# Fitting a minibinder to a TetR/AcrR family regulator

How can a small protein cover exposed aromatic and aliphatic side chains while satisfying the charges and backbone groups beside them? That was the problem posed by a helix-and-loop site on this target, a TetR/AcrR family transcriptional regulator C-terminal domain-containing protein from Actinomadura. All structures and binding outcomes here were computed by a model, not measured.

Target sequence: MPEAGRDQRADAIDLMSGWRRTMLDHPWSAAILGGRPLLGPNVLARTDFLYATLATTGLAGARLATAAYAVAIYVIGSALMQVGAQDGTSGAAEHLARSRDLYPALAEHGHLDDGDWDAAFVQGLDYLLDGIGAVTSR

Starting 89-residue minibinder: MSYSEEALKKLEDLFDGKASNEEAVEFGQSLLDYAENLDPKNKKKLKKVVDDLMYYAALMIIDGFDEEQREEVKEKAKKDKEELKKLIQ

The two are predicted to dock like this:
């Protein structure tokens, strides 16, 4: 079962990465769309492909919709957080440096502002898809 | 060219996908700054119109609309474009 879905999973990751790339290439558009429904025909076609991919794991009905929402929220949220961080007004890194005794786990492990956003996105998407797959094997 | 004429040309460029990211941000910010000079009723109207027009433009880009799809959105946005014209005269 996991092996049978591997090429479909790779296609889904590529599709979600492309969607993220479009938002990053148009940061003003991503910022505007983050709080509003994406009901364009091409977004709906991409969403339908994601549903079909997740369905190969055995998900159906409300569980499938939940899994698709989780993936979509992750894609949109990661793009928006990166756009917001690159806007440069938060002062988050400076604030955390001054507060390291209050937040020792953050001080020890860091956060995405200084990291490789692309690698982190794919890794997080893998975590999410693995978790979705583990649910269906129960 | 008047402020109104200039803004409408920038909107046209935005809907045609010809605006840079900087130009798009400046368009929206300029109109929001203009709105601060209006009475409360018209300020609210202009902010709503700008929000809707920017949403349509952003959707066309992120979704990847083709020419026909863009023309449909321009028709839906016609009322907002006319309201923009009235508010920034």
């Amino acid at each position: 079962m996991p092996e049978a879905g591997r090429d479909q999973r790779a296609d889904a990751i590529d599709l979600m990465s492309g969607w993220r790339r479009t938002m990053l290439d148009h940061p003003w558009s991503a910022a505007i769309l983050g709080g509003r429904p994406l009901l364009g025909p091409n977004v709906l076609a991409r969403t339908d492909f994601l549903y079909a991919t997740l369905a190969t794991t055995g998900l159906a009905g409300a569980r499938l919709a939940t899994a698709a929402y989780a993936v979509a929220i992750y894609v949109i949220g990661s793009a928006l957080m990166q756009v917001g961080a690159q806007d440069g007004t938060s002062g988050a890194a400076e604030h955390l440096a001054r507060s390291r005794d209050l937040y020792p786990a953050l001080a020890e492990h860091g956060h995405l502002d200084d990291g490789d956003w692309d690698a982190a996105f794919v890794q997080g998407l893998d975590y999410l898809l693995d978790g979705i797959g583990a649910v269906t094997s129960r | 060219m008047s402020y109104s004429e200039e803004a409408l040309k920038k909107l046209e460029d935005l809907f045609d996908g010809k605006a840079s990211n900087e130009e798009a941000v400046e368009f929206g910010q300029s109109l929001l700054d203009y709105a601060e000079n209006l009475d409360p009723k018209n300020k609210k109207k202009l902010k709503k119109v700008v929000d809707d027009l920017m949403y349509y433009a952003a959707l066309m880009i992120i979704d990847g609309f083709d020419e026909e799809q863009r023309e449909e959105v321009k028709e839906k946005a016609k009322k907002d474009k006319e309201e923009l014209k009235k508010l920034i005269q």

In each round, a script made one binder mutation in the working design, the best so far, and the variant was compared with that design.

## Round 1: p.Ile62Pro

Ile62, in binder helix 3, rested against target Thr22, Met23, Ser29 and Leu33. Proline was predicted to weaken binding and was dropped. The variant could not be placed reliably, perhaps because proline, lacking a backbone NH, disturbed the helix.

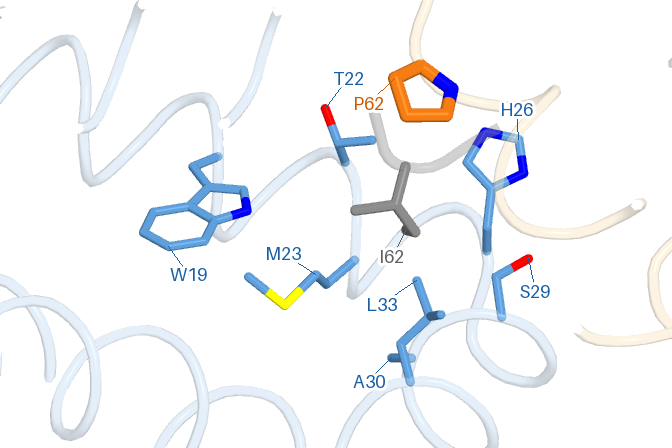
The p.Ile62Pro variant laid onto the earlier pose, with the old side chain gray, the new one orange and target residues, including Thr22 and Leu33, blue. Each close-up shows one of several predicted models, with close polar atoms joined by dashes; the text goes by what most predictions agree on, which may be fewer bonds.

## Round 2: p.Asn21Thr

In binder helix 2, Asn21 touched target Pro27 and Trp28. Threonine was predicted to be harmless but no better, so asparagine stayed. Thr21 still met the Trp28 ring, suggesting that another small side chain could supply that contact.

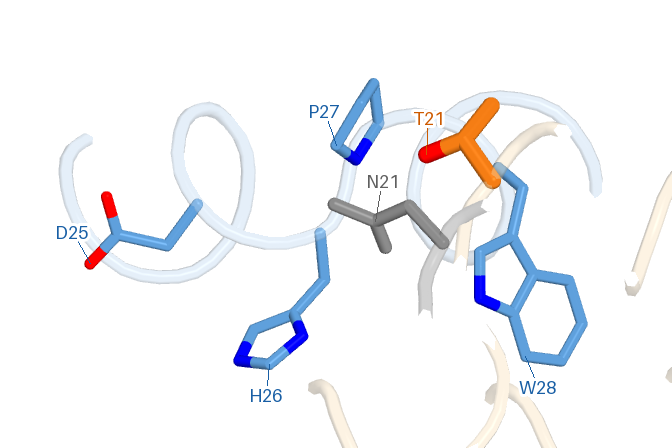
p.Asn21Thr beside target Pro27 and Trp28.

## Round 3: p.Ala58Glu

Ala58 of helix 3 nestled among target Trp28, Ser29, Ile32 and Leu33. Predicted to be very harmful, glutamate was rejected. No dependable bound arrangement emerged; a long, charged side chain probably could not fit this snug, largely nonpolar space.

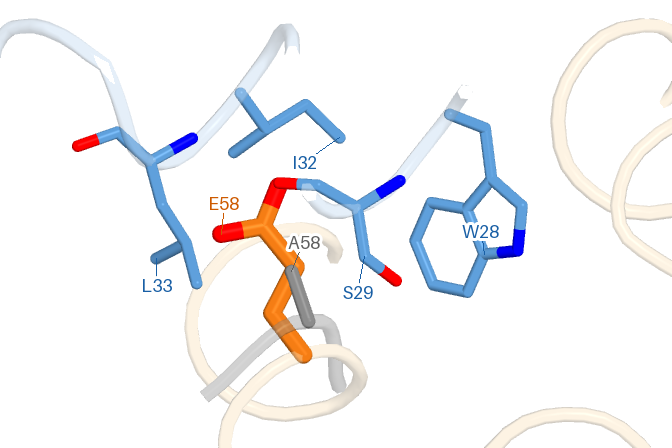
p.Ala58Glu overlaid on the earlier pose, among target Trp28, Ser29, Ile32 and Leu33.

## Round 4: p.Gln69Val

Gln69, in helix 4, only grazed target Pro41 and Asn42. Valine left predicted binding about the same and was not kept. It settled against Pro41, but binder Gly64 lost a backbone hydrogen bond to target Asn42, so gains and losses may have cancelled.

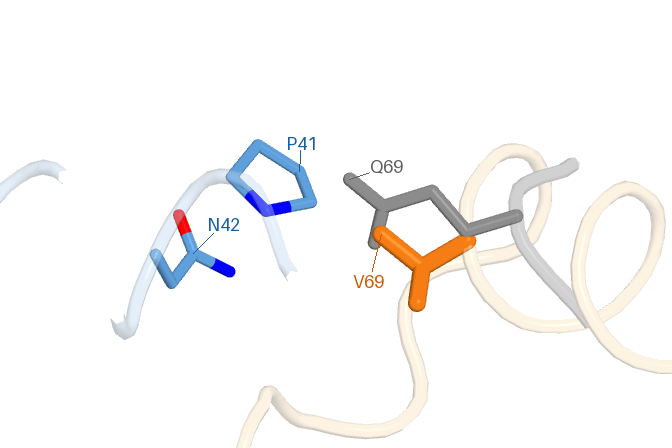
p.Gln69Val near target Pro41 and Asn42.

## Round 5: p.Gln69Ser

The same glutamine, at the fringe of target Pro41 and Asn42, next became serine. This was predicted to strengthen binding greatly and entered the working design. Binder Ser69 and Glu72 both now met target Pro41, while binder Ile62 reached target Val43 and left Met23 and Ser29. Valine had also touched Pro41, so serine's smaller size or polarity may have mattered, letting its neighbours seat better.

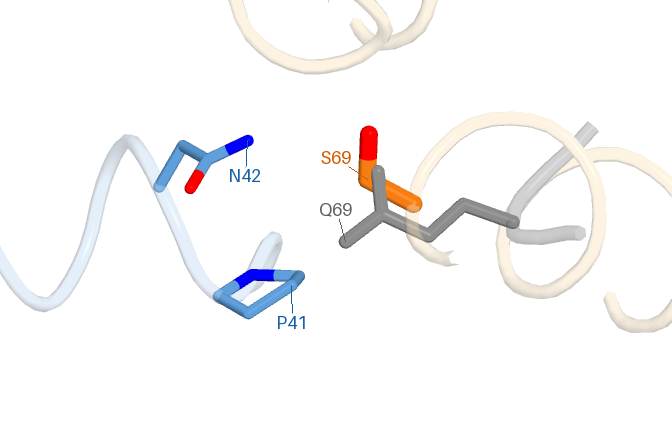
p.Gln69Ser with target Pro41 and Asn42.

## Round 6: p.Ile62Asn

Binder Ile62 now contacted target Trp19, Leu33 and Val43, its backbone hydrogen-bonding to Arg46. Asparagine was predicted to weaken binding sharply and was discarded. It hydrogen-bonded to target Trp19 and Ser29 but lost Val43. Those bonds probably failed to repay the cost of stripping water from an amide in a greasy pocket.

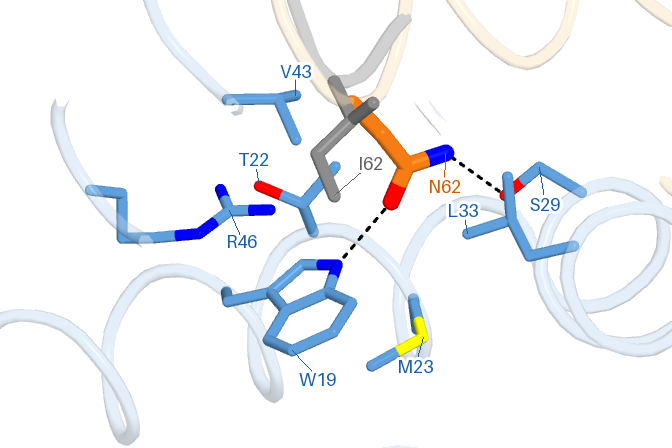
p.Ile62Asn amid target Trp19, Ser29, Leu33 and Val43.

## Round 7: p.Asn21Gly

Binder Asn21 lay against target Pro27 and Trp28 and hydrogen-bonded to the latter's backbone. Glycine was predicted to be very harmful, so asparagine remained. Gly21 merely brushed Trp28. Unlike threonine, it had no side chain to cover the ring, and it may also have loosened helix 2.

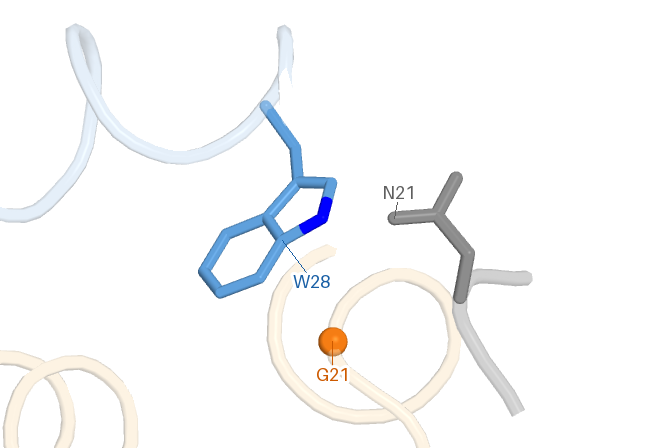
p.Asn21Gly by target Trp28, with the old binder laid onto the new pose.

## Round 8: p.Asp63Ile

Asp63 of helix 3 touched target Gly40, Asn42 and Val43, hydrogen-bonding to the backbone of the last two. Isoleucine was predicted to weaken binding severely and was rejected. It touched only target Arg46. The likely cause was the missing carboxylate, since a hydrocarbon cannot accept hydrogen bonds from backbone NH groups at the start of a helix.

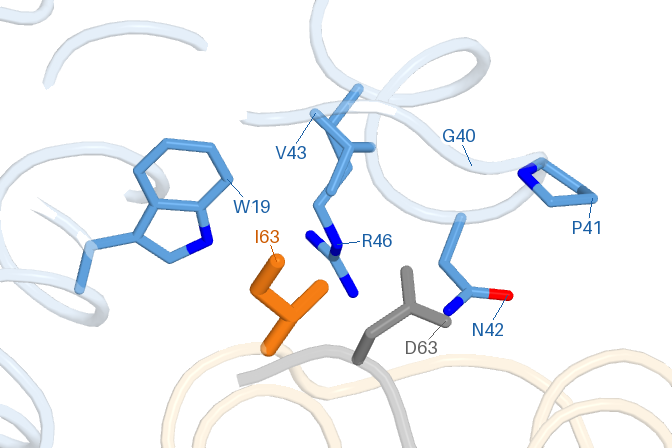
p.Asp63Ile near target Gly40, Asn42, Val43 and Arg46.

## Round 9: p.Asp52Arg

Earlier in helix 3, Asp52 formed a salt bridge with target Arg36. Reversing its charge was predicted to be harmful, and aspartate stayed. Arg52 found no lasting partner, and binder Asp51 lost its backbone hydrogen bond to Arg36. Attraction had plausibly turned into repulsion.

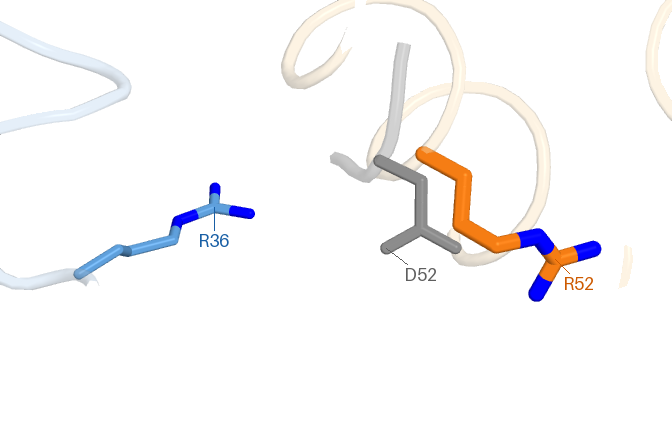
p.Asp52Arg and target Arg36.

## Round 10: p.Ala19Gly

Ala19 sat in a binder loop without consistently touching the target. Glycine was predicted to weaken binding greatly and was dropped. It made no stable contact either, so the contacts did not explain the result; extra loop flexibility was one possibility.

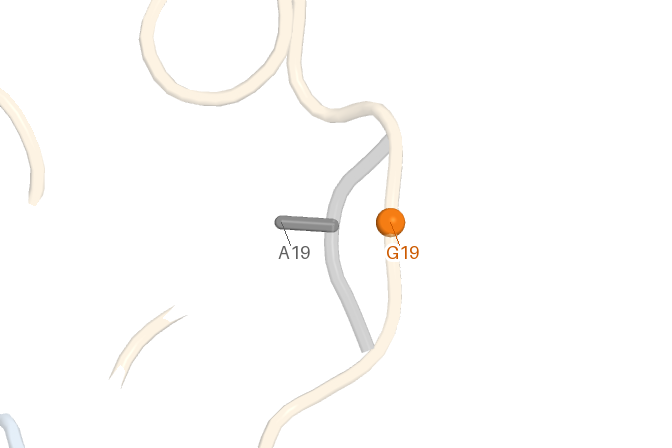
p.Ala19Gly, with the old binder laid onto the new pose and no target residue close enough to draw.

## Round 11: p.Ser20Trp

Its loop neighbour Ser20 also lacked a regular target partner. Tryptophan, predicted to be very harmful, was not retained. It found no partner itself, while target Trp28 gained contact with binder Val25 but lost binder Leu14 and the hydrogen bond from Asn21. The bulky ring may have displaced this part of the binder.

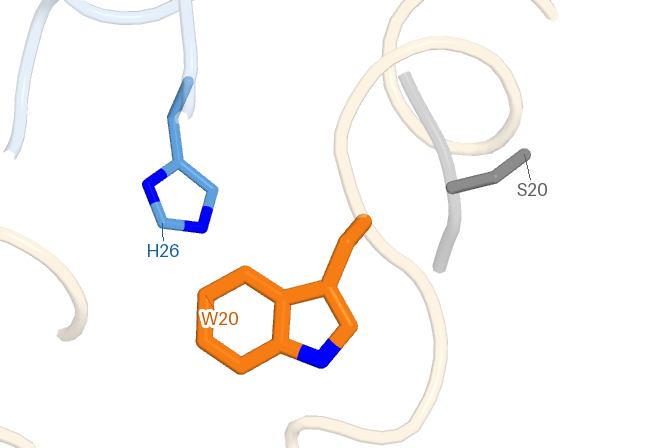
p.Ser20Trp near target His26, with the old binder laid onto the new pose.

## Round 12: p.Leu14Trp

From helix 1, Leu14 leaned on target Trp28. Tryptophan was predicted to weaken binding drastically, so leucine remained. Trp14 made no persistent target contact, and Trp28 also lost its packing with binder Ala57 and its hydrogen bond from binder Asn21. The larger side chain probably disrupted the surrounding fit.

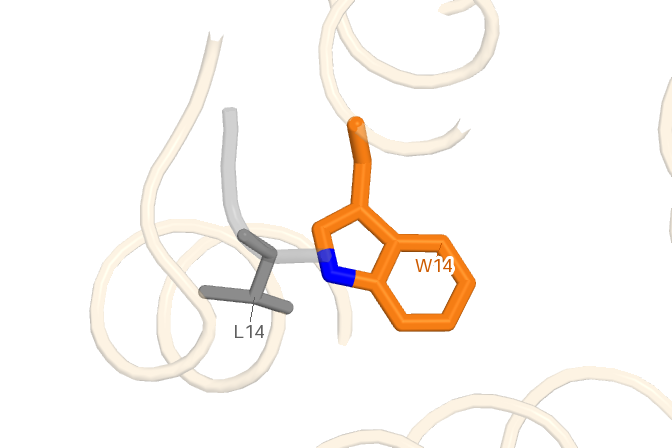
p.Leu14Trp, with the old binder laid onto the new pose and no target residue within drawing range.

## Round 13: p.Met54Leu

Met54 of helix 3 spanned target Trp28 and Ile32. Leucine was predicted to be harmful and was set aside. It held Ile32 alone, suggesting that the shorter, branched side chain lacked the reach to meet the ring.

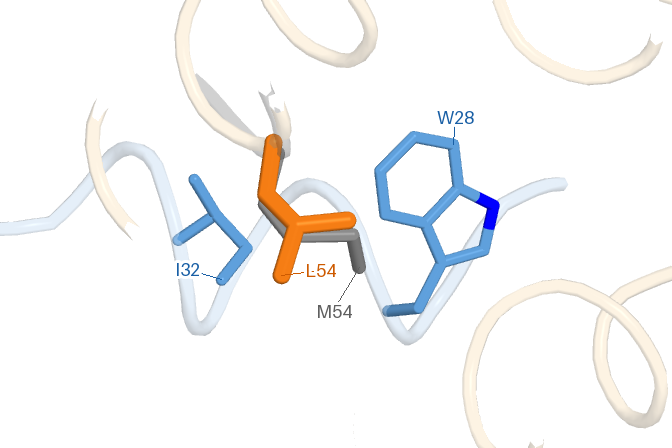
p.Met54Leu beside target Trp28 and Ile32.

## Round 14: p.Phe65Ile

Phe65, in the loop after helix 3, lay against target Asn42. The switch to isoleucine was predicted to weaken binding and went no further. Ile65 had no sustained target contact, perhaps because it lacked the ring's length and flat face.

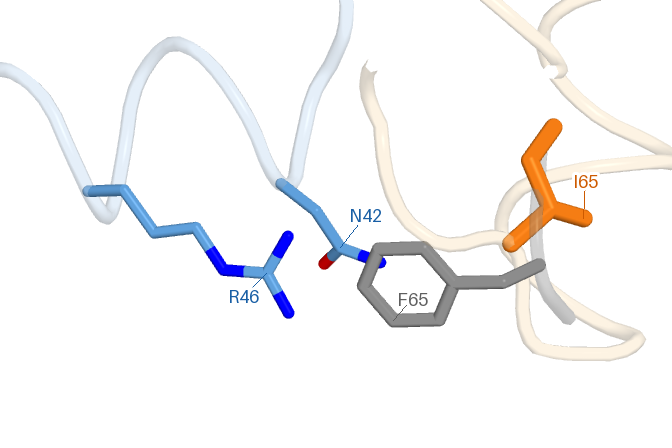
p.Phe65Ile near target Asn42 and Arg46.

## Round 15: p.Ile62Leu

Binder Ile62 still sat against target Trp19, Leu33 and Val43. Leucine was predicted to be helpful and joined Ser69 in the working design. It kept those contacts and added target Thr22, while binder Asn21 rearranged its hydrogen bonds around target Asp25, His26 and Trp28. Moving the branch one carbon outward apparently suited the pocket's shape.

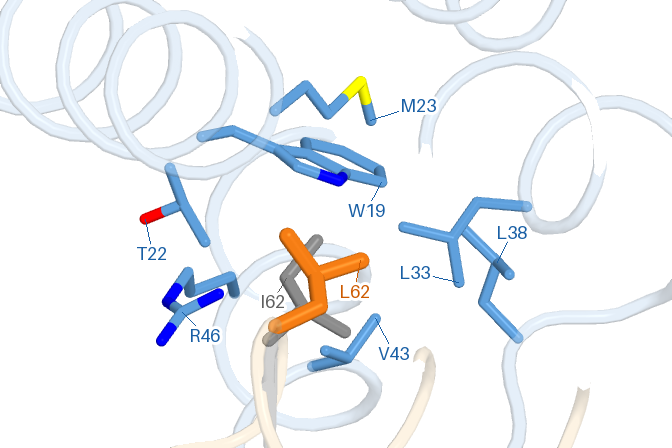
p.Ile62Leu among target Trp19, Thr22, Leu33 and Val43.

## Round 16: p.Leu62Met

Binder Leu62 touched target Trp19, Thr22, Leu33 and Val43, with a backbone hydrogen bond to Arg46. Methionine was predicted to weaken binding, leaving leucine in place. Met62 lost both Val43 and the Arg46 bond. Being nonpolar was seemingly not enough, and a flexible, unbranched chain may have filled the pocket less well.

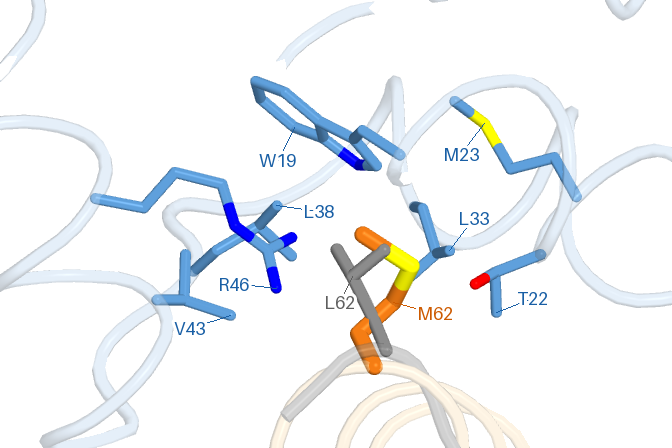
p.Leu62Met with target Trp19, Thr22, Leu33, Val43 and Arg46.

## Round 17: p.Glu72Tyr

Glu72 of helix 4 contacted only target Pro41. Predicted to strengthen binding, tyrosine was carried forward. It lay across target Leu39, Gly40 and Pro41 and hydrogen-bonded to the Leu39 backbone. Binder Ser69 gained a hydrogen bond to target Asn42, although binder Leu14 left target Trp28. Tyrosine probably suited this loop by offering both a broad ring and a hydroxyl.

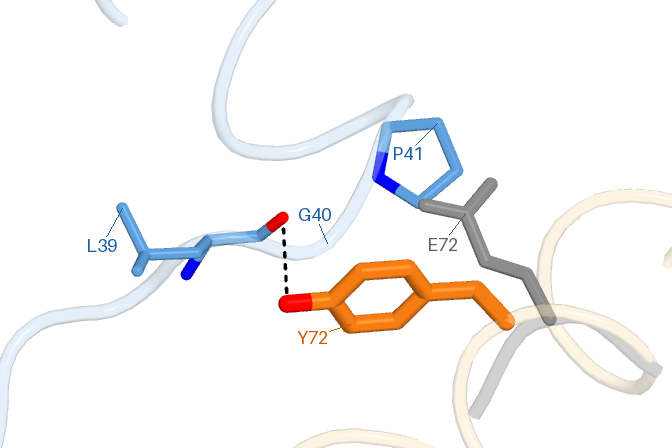
p.Glu72Tyr beside target Leu39, Gly40 and Pro41.

## Round 18: p.Tyr55Ser

Tyr55 of helix 3 pressed against target Ile32 and Arg36 and hydrogen-bonded to the Pro37 backbone. Serine was predicted to be very harmful and was rejected. Only the Arg36 contact survived, and binder Tyr72 stopped packing against target Leu39. Serine's hydroxyl presumably could not reach the loop without the ring to extend it.

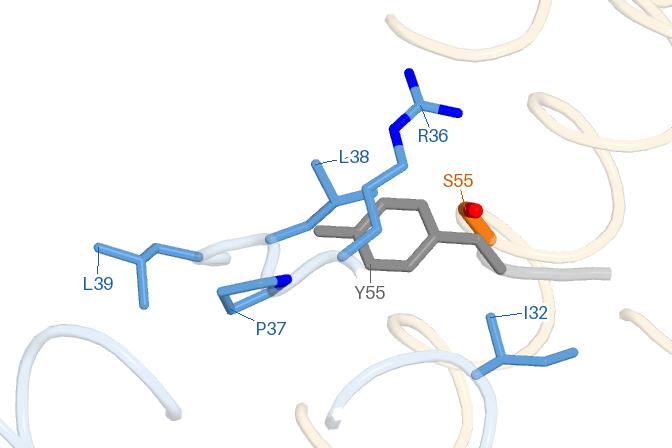
p.Tyr55Ser near target Ile32, Arg36 and Pro37.

## The design with p.Ile62Leu, p.Gln69Ser and p.Glu72Tyr

The best design came from round 17. It had a confidently modelled interface and was predicted to bind far better than the starting minibinder.

Final sequence: MSYSEEALKKLEDLFDGKASNEEAVEFGQSLLDYAENLDPKNKKKLKKVVDDLMYYAALMILDGFDEESREYVKEKAKKDKEELKKLIQ

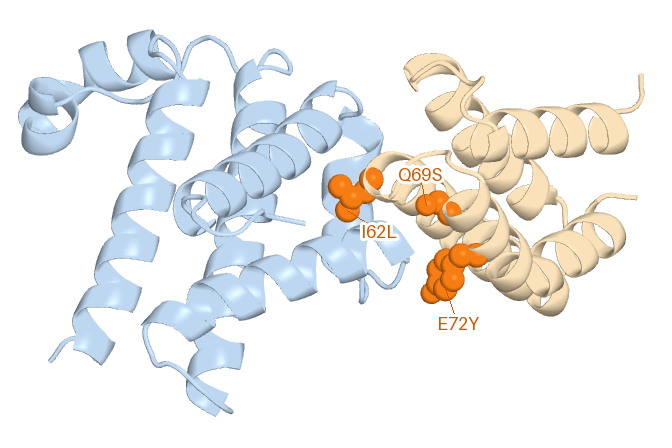
The final complex, with the target pale blue, the binder pale orange and side chains that differ from the start as orange spheres.

The predictions favored an interface carried by binder helix 3, with closely fitted nonpolar side chains: small Ala58 between target Trp28 and Leu33, long Met54 reaching Trp28, and Leu62 in the pocket by target Trp19 and Val43. They also favored specific polar partners along that helix, with Asp52 facing target Arg36, Tyr55 reaching the target's Pro37 backbone, and Asp63 accepting hydrogen bonds from the backbone of target Asn42 and Val43.

On the binder's flanks, the preference was for asparagine or threonine at 21, phenylalanine at 65, serine at 69 and tyrosine at 72. The predictions argued against glutamate at 58, proline, asparagine or methionine at 62, losing the acids at 52 and 63, and shortening 54 or 55. They also disfavored glycine at 19 or 21 and tryptophan at 14 or 20, so even positions with little target contact called for care.